# Side-chain edits at an antibody interface with a RelE/ParE family toxin

The target is a type II toxin-antitoxin system RelE/ParE family toxin from Planctomycetales.

Target sequence: MSRRVSLTDRARRQLDDAAEWWSKNRSAEQAERWADLFTQAILDLGESAQRQPRARESKSLPIELRELLFGLGKKPSHRALFAIRPDQVVVYAIRHVSQSDVGIDDL

Starting antibody Fv, numbered sequentially along each chain: VH: QVQLVQSGAEVKKPGASVKVSCKASGYTFTDYGIHWVRQAPGQGLEYMGWISLAEGSTNYAQKFQGRVTMTRDTSISTVYMEVRRLRSDDTAVYYCATSLDESAVWGQGTLVTVSS VL: DIVMTQSPSSLSASVGDRVTITCRASQNIWLFLHWYQHEPGKAPKLLIYAAKKLKGGVTSRFSGSGSGTDFTLTISTLQPEDFATYYCLQLLSEVETFGGGTKVDIK

Co-folded model of the target and the binder:
């Protein structure tokens, strides 16, 4: 039985921003492929969330934050930061892997 | 084996309220939330809202804000959905479901008839 | 709430026909869309998840395409068991929304 997957308003805006970055800096085709596959991976968190690693930020936050790493090539380019609640998965942020650590105010 | 069993059919007058129950068995009750969906005769499926069974928090579709209340009683593994100020166009079969994906378990449905 | 506009609301078709059903979202929902088949008196049956992925056990006559705001369900060769009502569902926002449905009737 899978859990409901929810994105916060901030995470949704960050998804839009990431897709725009791909379109501007690579190609419309790569942006579409990246968005399709990443969105699918996010939806799959309903079943896979507990198998994903803890995010490095988790030690300094009052919640256990986990990360889904994703990229089109050999190395991940983006991370979805989420928490597992008993009956849902909440995605709080979508960030490029090179961005600074999230704090409580970023969630 | 996961099952959702709903309360029986109800007939109500306009202006009254109805409270439909949905009892879960075969899994840990607080591991999932419950969705509510209805279908009026000759109409399409209409999403009503979702309740977290662990936390009790709710999300309601805008159409139902202010008229619908969802609650749960974890001691008896039961969710309740109440519609107030009933109108004839609230006549529908009401369903509870554990999810809306391929692993979904749906209740059998509860016919609520609103007639004068 | 995100509005899903589904068309047509009904259609008449013969066995063997190719059937195309569309949904349009009021805002970008990426691939956060499922397609369902529904017969009166039964629970809805999931056909396509994440806009494009065929659920295991569902016949390959069904396919889904699109992303963002415009989505299509296609039945390549209509069979007698396919006469039913079809719905799209968006699941990006915290309040899910069904399309109005498409009833597929025998011509």
């Amino acid at each position: 039985m899978s859990r409901r997957v929810s994105l916060t308003d901030r995470a949704r805006r960050q998804l839009d921003d990431a897709a725009e970055w791909w379109s501007k800096n690579r190609s419309a085709e790569q942006a579409e492929r990246w968005a399709d596959l990443f969105t699918q991976a996010i939806l799959d968190l309903g079943e896979s969330a507990q198998r994903q690693p803890r995010a490095r930020e988790s030690k300094s936050l009052p919640i256990e934050l986990r990360e889904l790493l994703f990229g089109l090539g050999k190395k991940p380019s983006h991370r979805a930061l989420f928490a597992i609640r008993p009956d849902q998965v909440v995605v709080y942020a979508i960030r490029h892997v090179s961005q600074s650590d999230v704090g409580i105010d970023d969630l | 084996q996961v099952q959702l069993v709903q309360s029986g059919a109800e007939v109500k007058k306009p202006g009254a309220s109805v409270k439909v129950s949905c009892k879960a068995s075969g899994y840990t009750f607080t591991d999932y939330g419950i969705h509510w969906v209805r279908q009026a005769p000759g109409q399409g499926l209409e999403y009503m809202g979702w309740i977290s069974l662990a936390e009790g928090s709710t999300n309601y579709a805008q159409k139902f804000q202010g008229r619908v209340t969802m609650t749960r009683d974890t001691s008896i593994s039961t969710v309740y959905m109440e519609v107030r100020r009933l109108r004839s166009d609230d006549t529908a079969v009401y369903y509870c479901a554990t999810s809306l994906d391929e692993s979904a378990v749906w209740g059998q449905g509860t016919l609520v008839t609103v007639s004068s | 709430d995100i509005v899903m506009t589904q068309s047509p609301s009904s259609l008449s078709a013969s066995v063997g026909d190719r059937v195309t059903i569309t949904c349009r979202a009021s805002q970008n929902i990426w691939l956060f869309l499922h397609w369902y088949q529904h017969e009166p008196g039964k629970a809805p049956k999931l056909l396509i998840y994440a806009a494009k992925k065929l659920k295991g056990g569902v016949t390959s006559r069904f396919s889904g395409s699109g992303s963002g705001t415009d989505f299509t369900l296609t039945i390549s060769t209509l069979q007698p068991e396919d006469f039913a009502t079809y719905y799209c569902l968006q699941l990006l926002s915290e309040v899910e929304t069904f399309g109005g449905g498409t009833k597929v009737d025998i011509k």

All structures and outcomes described here are computed predictions, and none has been tested by experiment.

## The target's N-terminus and the light-chain loops

The first step combines heavy Tyr32His and heavy Ser103Gly, and predicted binding comes out about equal to that of the starting design, which remains the parent (the best design so far). The histidine in CDR-H1 still lies against target Met1 but lacks the tyrosine's hydrogen bond to its backbone. Glycine gives up a marginal CDR-H3 contact, and heavy Asp101 loses its bond to target Ser2, all at little apparent net cost.

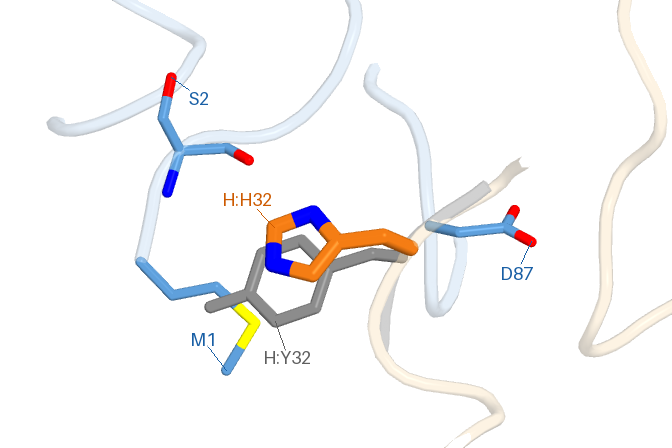
Heavy Tyr32His near target Met1, Ser2 and Asp87, with the old side chain gray, the new one orange and target residues blue. Throughout, dashed lines are the polar contacts of just the one model drawn; the text follows the consensus of the predictions, so the two can differ.

Light Leu91Met, in CDR-L3, probably leaves the binder holding the target less tightly. Leucine only grazes target Val5 and Leu43, and methionine grazes Val5 alone, while light Leu31 loses contact with target Thr39. The branched leucine may help position neighbouring residues, and it is retained.

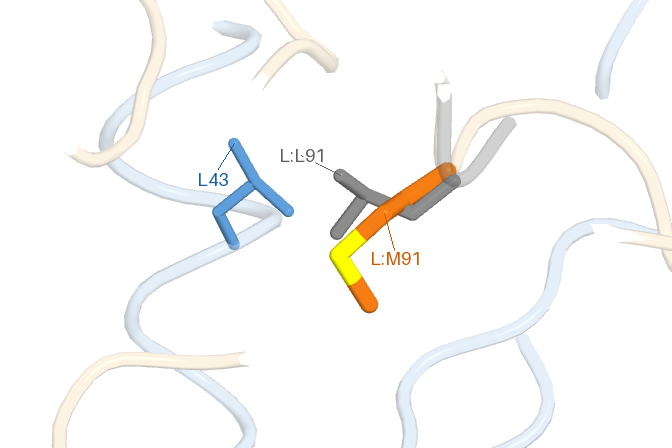
Light Leu91Met beside target Leu43.

Judged against the parent, the light Trp30Tyr variant has a firmer predicted hold and becomes the new parent. Both CDR-L1 rings rest against target Leu15, Ala19 and Ala35 and hydrogen-bond to Asp16. Tyrosine also reaches target Thr39 and the Asp16 backbone, and light Ser67 gains a bond to target Glu32. A smaller ring with a polar tip may fit these helices better.

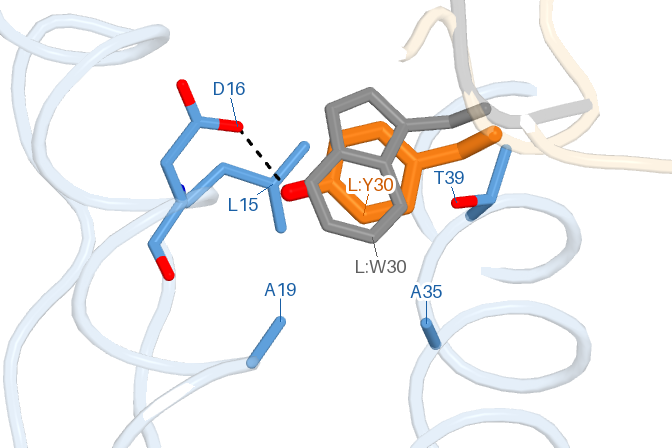
Light Trp30Tyr among target Leu15, Asp16, Ala19, Ala35 and Thr39.

Carrying heavy Asp101Tyr and light Tyr49Arg, the binder is predicted to bind like the parent, so neither edit is kept. In CDR-H3, the new tyrosine trades a hydrogen bond to target Ser2 for contact with Arg3 and Arg4. The framework arginine replaces a faint touch on target Gln40 with a salt bridge to Asp44. The edits may each be neutral, or they may cancel.

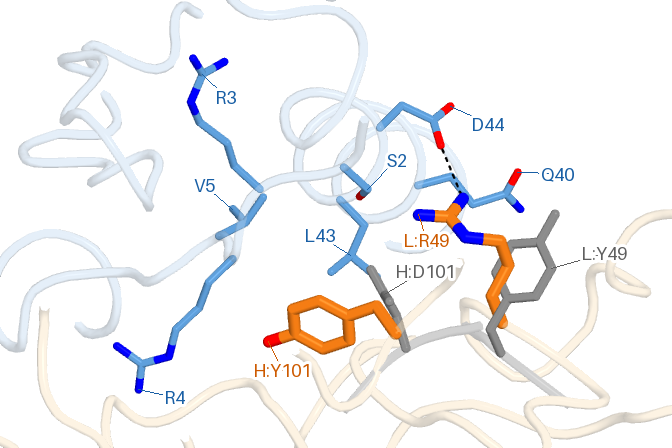
Heavy Asp101Tyr and light Tyr49Arg with target Ser2, Arg3, Arg4, Gln40 and Asp44.

## CDR-L1 and the helical face

Adding light Phe32Trp should make binding weaker, and the parent stands. Phenylalanine occupies a largely nonpolar patch formed by target Leu7, Thr39, Ile42 and Leu43. Tryptophan keeps these partners and adds target Val5 and a hydrogen bond to the Thr39 backbone. However, light Tyr30 loses its bond to the target Asp16 backbone and light Leu31 leaves target Thr39, suggesting that the larger ring displaces its own loop.

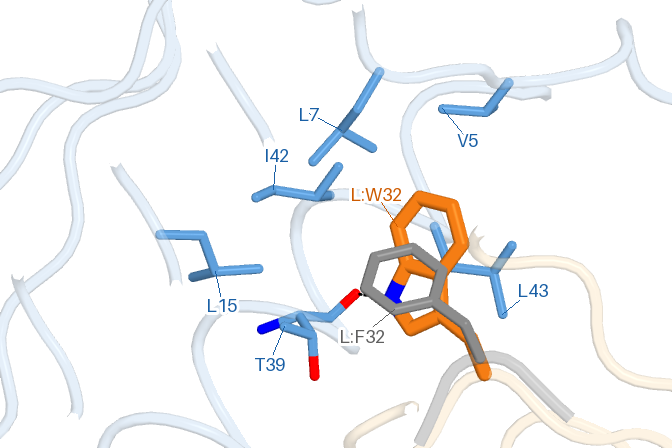
Light Phe32Trp with target Val5, Leu7, Thr39, Ile42 and Leu43.

Against the target, light Phe32Asn makes for a far worse predicted binder and is discarded. Of the patch that phenylalanine covers, asparagine reaches only target Leu43, and light Lys53 also loses target Gln40. A short polar amide presumably leaves the hydrophobic surface poorly filled.

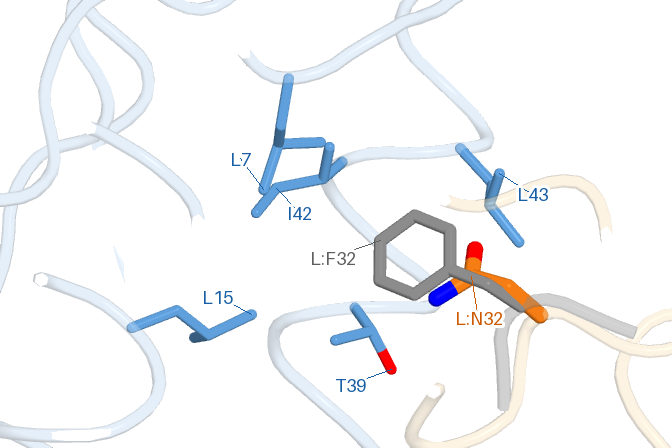
Light Phe32Asn with target Leu7, Leu15, Thr39, Ile42 and Leu43.

With heavy Leu53Gln and light Tyr30His, computed binding comes out stronger than for the parent, and both edits are carried forward. Heavy position 53 bonds to target Asp87 through its backbone before and after. Histidine gives up target Ala19, Ala35 and Thr39 and settles against Leu15 and Asp16, still hydrogen-bonding to the latter. Elsewhere, heavy Val2 and Tyr27 gain contact with target Met1, and the heavy Asp31 backbone bonds to target Arg3. This step alone cannot apportion the credit.

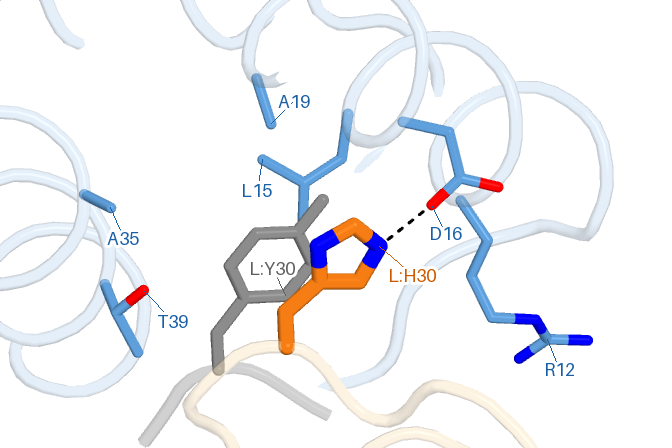
Light Tyr30His with target Leu15, Asp16, Ala19, Ala35 and Thr39.

Together, heavy Asp31Tyr and light Phe32His probably leave the binder attached far less tightly, and both are dropped. The complex cannot be modelled reliably, so no new contacts can be described. In the parent, heavy Asp31 forms a salt bridge with target Arg3 and light Phe32 covers the nonpolar patch, including target Leu15. Removing the charge or making the ring polar could each be responsible.

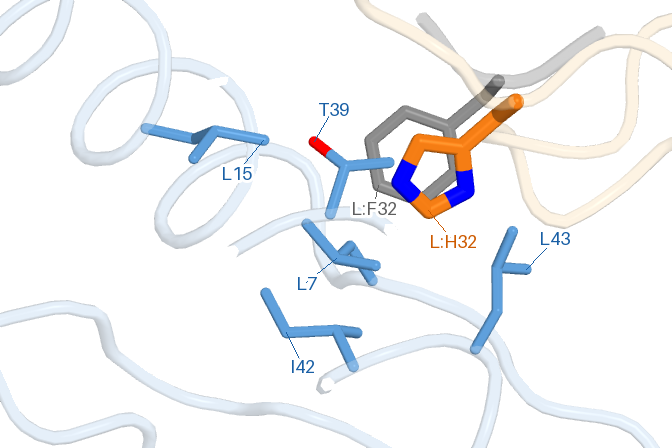
Light Phe32His with target Leu7, Leu15, Thr39, Ile42 and Leu43.

## Around target Gln40, Arg4 and Asp87, and across to CDR-L1

Compared with the parent, the variant bearing light Tyr49Phe and light Val95Asn has a modelled hold that is neither firmer nor looser, and it is set aside. Without its hydroxyl, the framework ring shifts from target Gln40 to Leu43 and Asp44. Light position 95 merely brushes target Arg4 as either residue. Both sites appear to tolerate some variation.

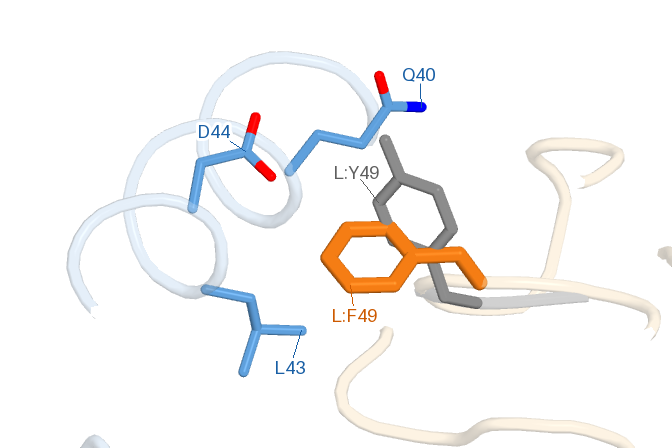
Light Tyr49Phe near target Gln40, Leu43 and Asp44.

Carrying heavy Trp50Tyr and heavy Asn59Lys in CDR-H2, the binder is expected to bind worse than the parent, which is retained. Tryptophan spans target Arg4, Asp87 and Gln88, whereas tyrosine lies against Arg4 alone and bonds to the Asp87 backbone. Heavy position 59 stays at the fringe of target Arg4. Either the reduced ring surface or a positive charge near that arginine could explain the loss.

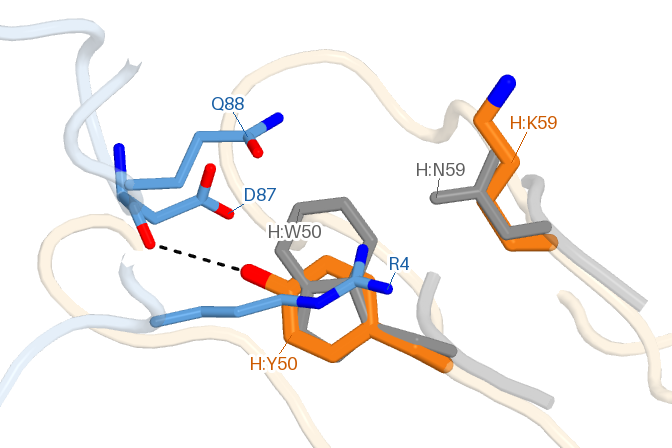
Heavy Trp50Tyr and heavy Asn59Lys with target Arg4, Asp87 and Gln88.

Introducing light His30Tyr with light Phe32Met should weaken binding, so the pair is not adopted. Tyrosine regains target Ala35 and Thr39 and keeps a bond to Asp16. Methionine retains target Leu7, Thr39 and Leu43 but misses Leu15 and Ile42, and the salt bridge from heavy Asp31 to target Arg3 disappears. A flexible chain may fill the patch less well than a ring, although the tyrosine could also account for the result.

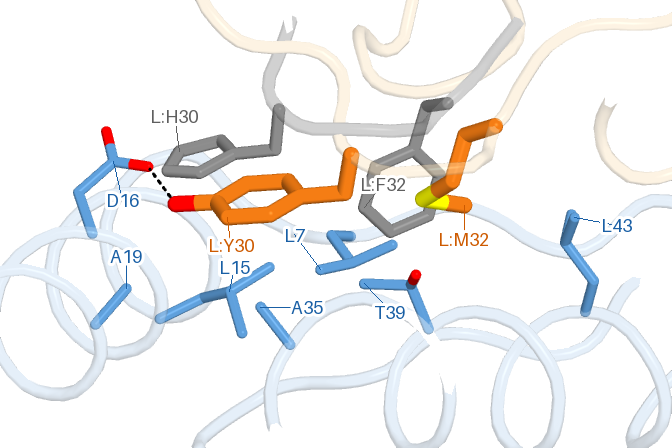
Light His30Tyr and light Phe32Met with target Leu7, Leu15, Asp16, Ala35, Thr39 and Leu43.

Heavy Thr30Lys makes for an essentially unchanged binder in the prediction and is not kept. Both side chains only skim target Pro86 and Asp87, so the added charge in CDR-H1 finds no salt bridge despite the acid in the vicinity.

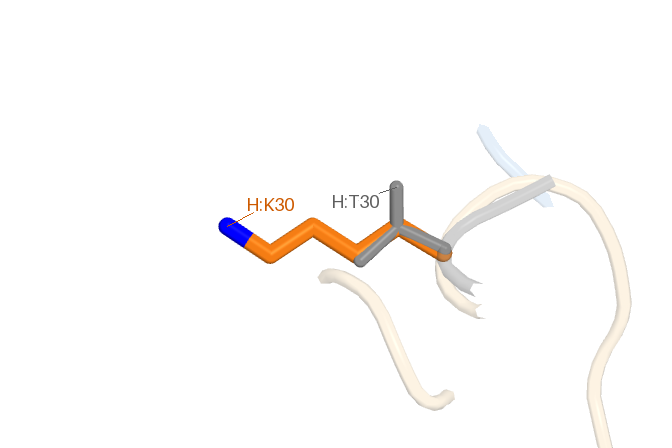
Heavy Thr30Lys, with no target residue near enough to be drawn.

With heavy Gly33Gln and light Ser93Gly, predicted binding comes out stronger, and this design becomes the parent. Where glycine hardly reaches target Asp87, glutamine lies against both Arg4 and Asp87, a charged surface plausibly suited to its amide. Light Gly93 replaces serine's glancing contacts with a backbone hydrogen bond to target Arg4, perhaps through added flexibility, and light Asn28 gains a bond to target Asp16. In exchange, heavy Trp50 releases target Asp87 and Gln88, and heavy Ala54 loses its bond to target Asp87. Neither edit is tested alone.

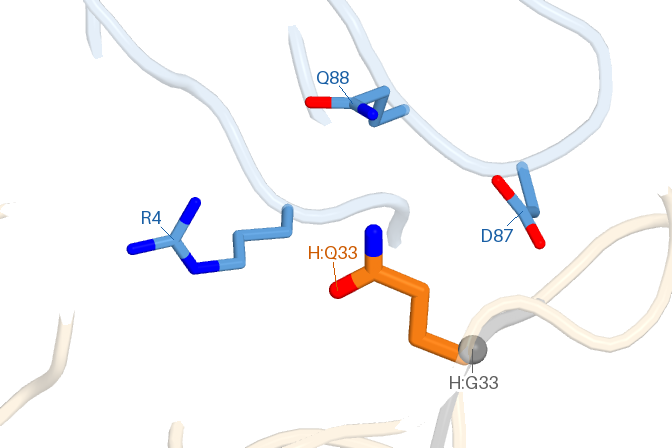
Heavy Gly33Gln with target Arg4, Asp87 and Gln88.

On its own, light His30Tyr probably leaves the binder gripping the target less tightly, so histidine stays. Both rings contact target Leu15 and Asp16, but here tyrosine makes no hydrogen bond to Asp16. Since it does form that bond in earlier designs, the likely inference is that the shorter histidine reaches the acid more comfortably in this parent.

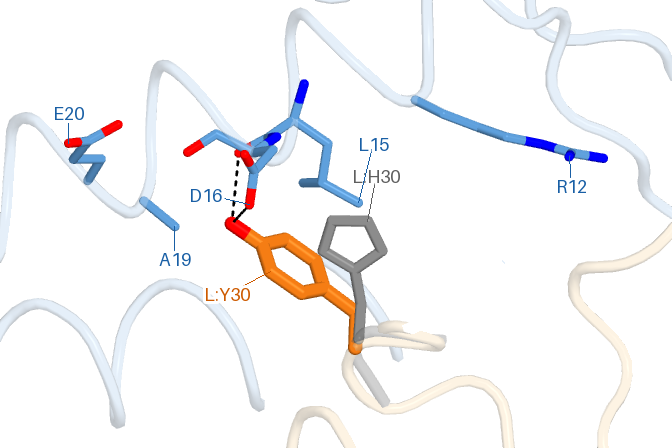
Light His30Tyr with target Arg12, Leu15, Asp16, Ala19 and Glu20.

## CDR-H3 and the aromatic residues of CDR-H1 and CDR-L1

Judged against the parent, the variant with heavy Tyr32His and heavy Leu100Thr has a far looser predicted hold and is rejected. Tyrosine lies along target Met1, Ser2 and Arg3, while histidine keeps Met1 and bonds to the Ser2 backbone. Hydrogen bonds from heavy Gln53 to target Asp87 and from heavy Ser103 to target Ser2 are lost. Heavy position 100 has no persistent target contact in either form.

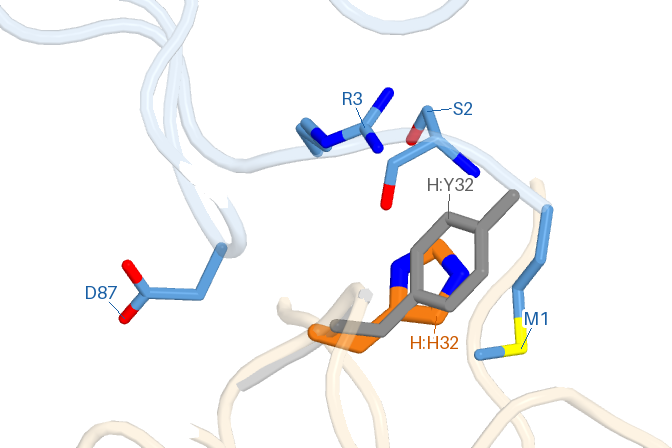
Heavy Tyr32His with target Met1, Ser2, Arg3 and Asp87.

Carrying heavy Leu100Thr and heavy Asp101Ala, the binder is computed to bind worse than the parent, which again stands. Alanine cannot make the aspartate's hydrogen bond to target Ser2, and threonine, like leucine, makes no lasting contact. Heavy Ser103 gains a bond to target Glu47, but heavy Glu102 also approaches that acid, which may be repulsive.

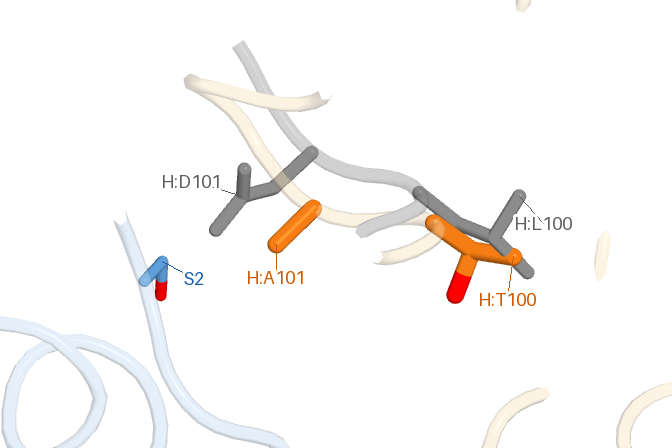
Heavy Asp101Ala and heavy Leu100Thr with target Ser2.

Adding heavy Leu100Thr alone should make binding far weaker, and leucine is kept. Direct contacts do not explain this, since neither residue steadily touches the target. Elsewhere, light Phe32 loses target Leu15 and Ile42, and heavy Glu102 nears target Glu47, so the leucine may support CDR-H3 or its fit against the light chain. This edit could suffice to explain the preceding two losses, with heavy Asp101Ala seemingly softening it.

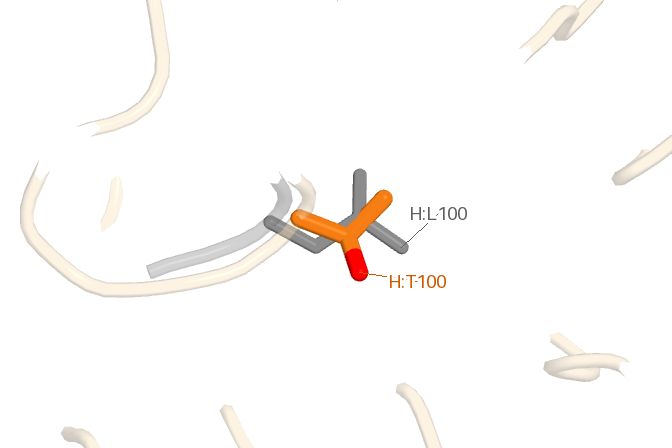
Heavy Leu100Thr, with no target residue within drawing distance.

Applied to the current parent, light Phe32Trp makes for a far worse predicted binder and is not carried forward. Tryptophan adds target Val5 and Ser6 but loses Leu15. Light Leu31 parts from target Ala35, light Ala50 from target Gln40, and light Tyr49 from its hydrogen bond with target Asp44. As before, the bulkier ring seems to gain contacts at its neighbours' expense.

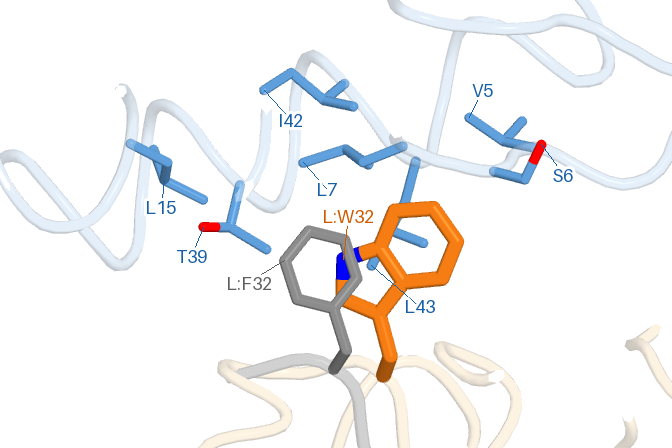
Light Phe32Trp with target Val5, Ser6, Leu7, Leu15, Thr39, Ile42 and Leu43.

## The interface as a whole

The best design arises at the thirteenth step and differs from the start by heavy Gly33Gln, heavy Leu53Gln, light Trp30His and light Ser93Gly. It is predicted to bind far better than the starting design, with a confidently modelled interface.

Final sequence: VH: QVQLVQSGAEVKKPGASVKVSCKASGYTFTDYQIHWVRQAPGQGLEYMGWISQAEGSTNYAQKFQGRVTMTRDTSISTVYMEVRRLRSDDTAVYYCATSLDESAVWGQGTLVTVSS VL: DIVMTQSPSSLSASVGDRVTITCRASQNIHLFLHWYQHEPGKAPKLLIYAAKKLKGGVTSRFSGSGSGTDFTLTISTLQPEDFATYYCLQLLGEVETFGGGTKVDIK

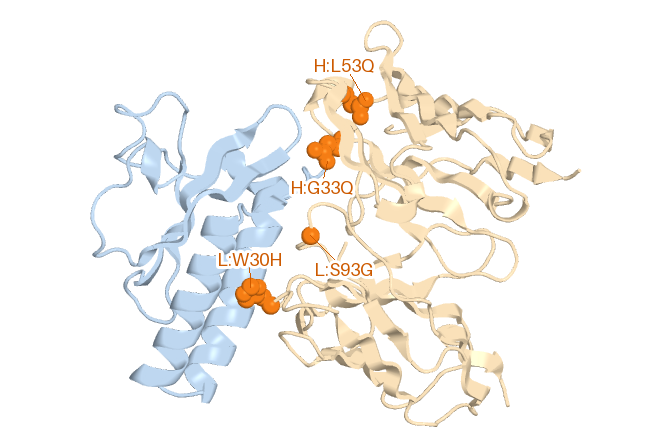
The final complex, with the target pale blue, the binder pale orange and side chains that differ from the start as orange spheres.

On the target's helical face, the predictions favor a medium-sized nonpolar ring at light position 32, where phenylalanine covers target Leu7, Leu15, Thr39, Ile42 and Leu43. At light position 30 they favor a compact ring that hydrogen-bonds to target Asp16, with tyrosine preferred to tryptophan and histidine to tyrosine.

Around target Arg4 and Asp87, they favor heavy Gln33 together with light Gly93, alongside the broad ring of heavy Trp50. Heavy Gln53 bonds through its backbone, and its side chain's value is unresolved. Heavy Tyr32 lines the target's N-terminus. The best model also pairs heavy Asp31 with target Arg3, light Glu96 with target Arg4, and light Lys52 with target Glu32 and Asp36, although no step isolates these salt bridges.

The predictions disfavor a larger or a small polar residue at light position 32, methionine at light position 91, and threonine at heavy position 100. The leucines at those last two sites appear worth preserving even though they have little or no contact with the target.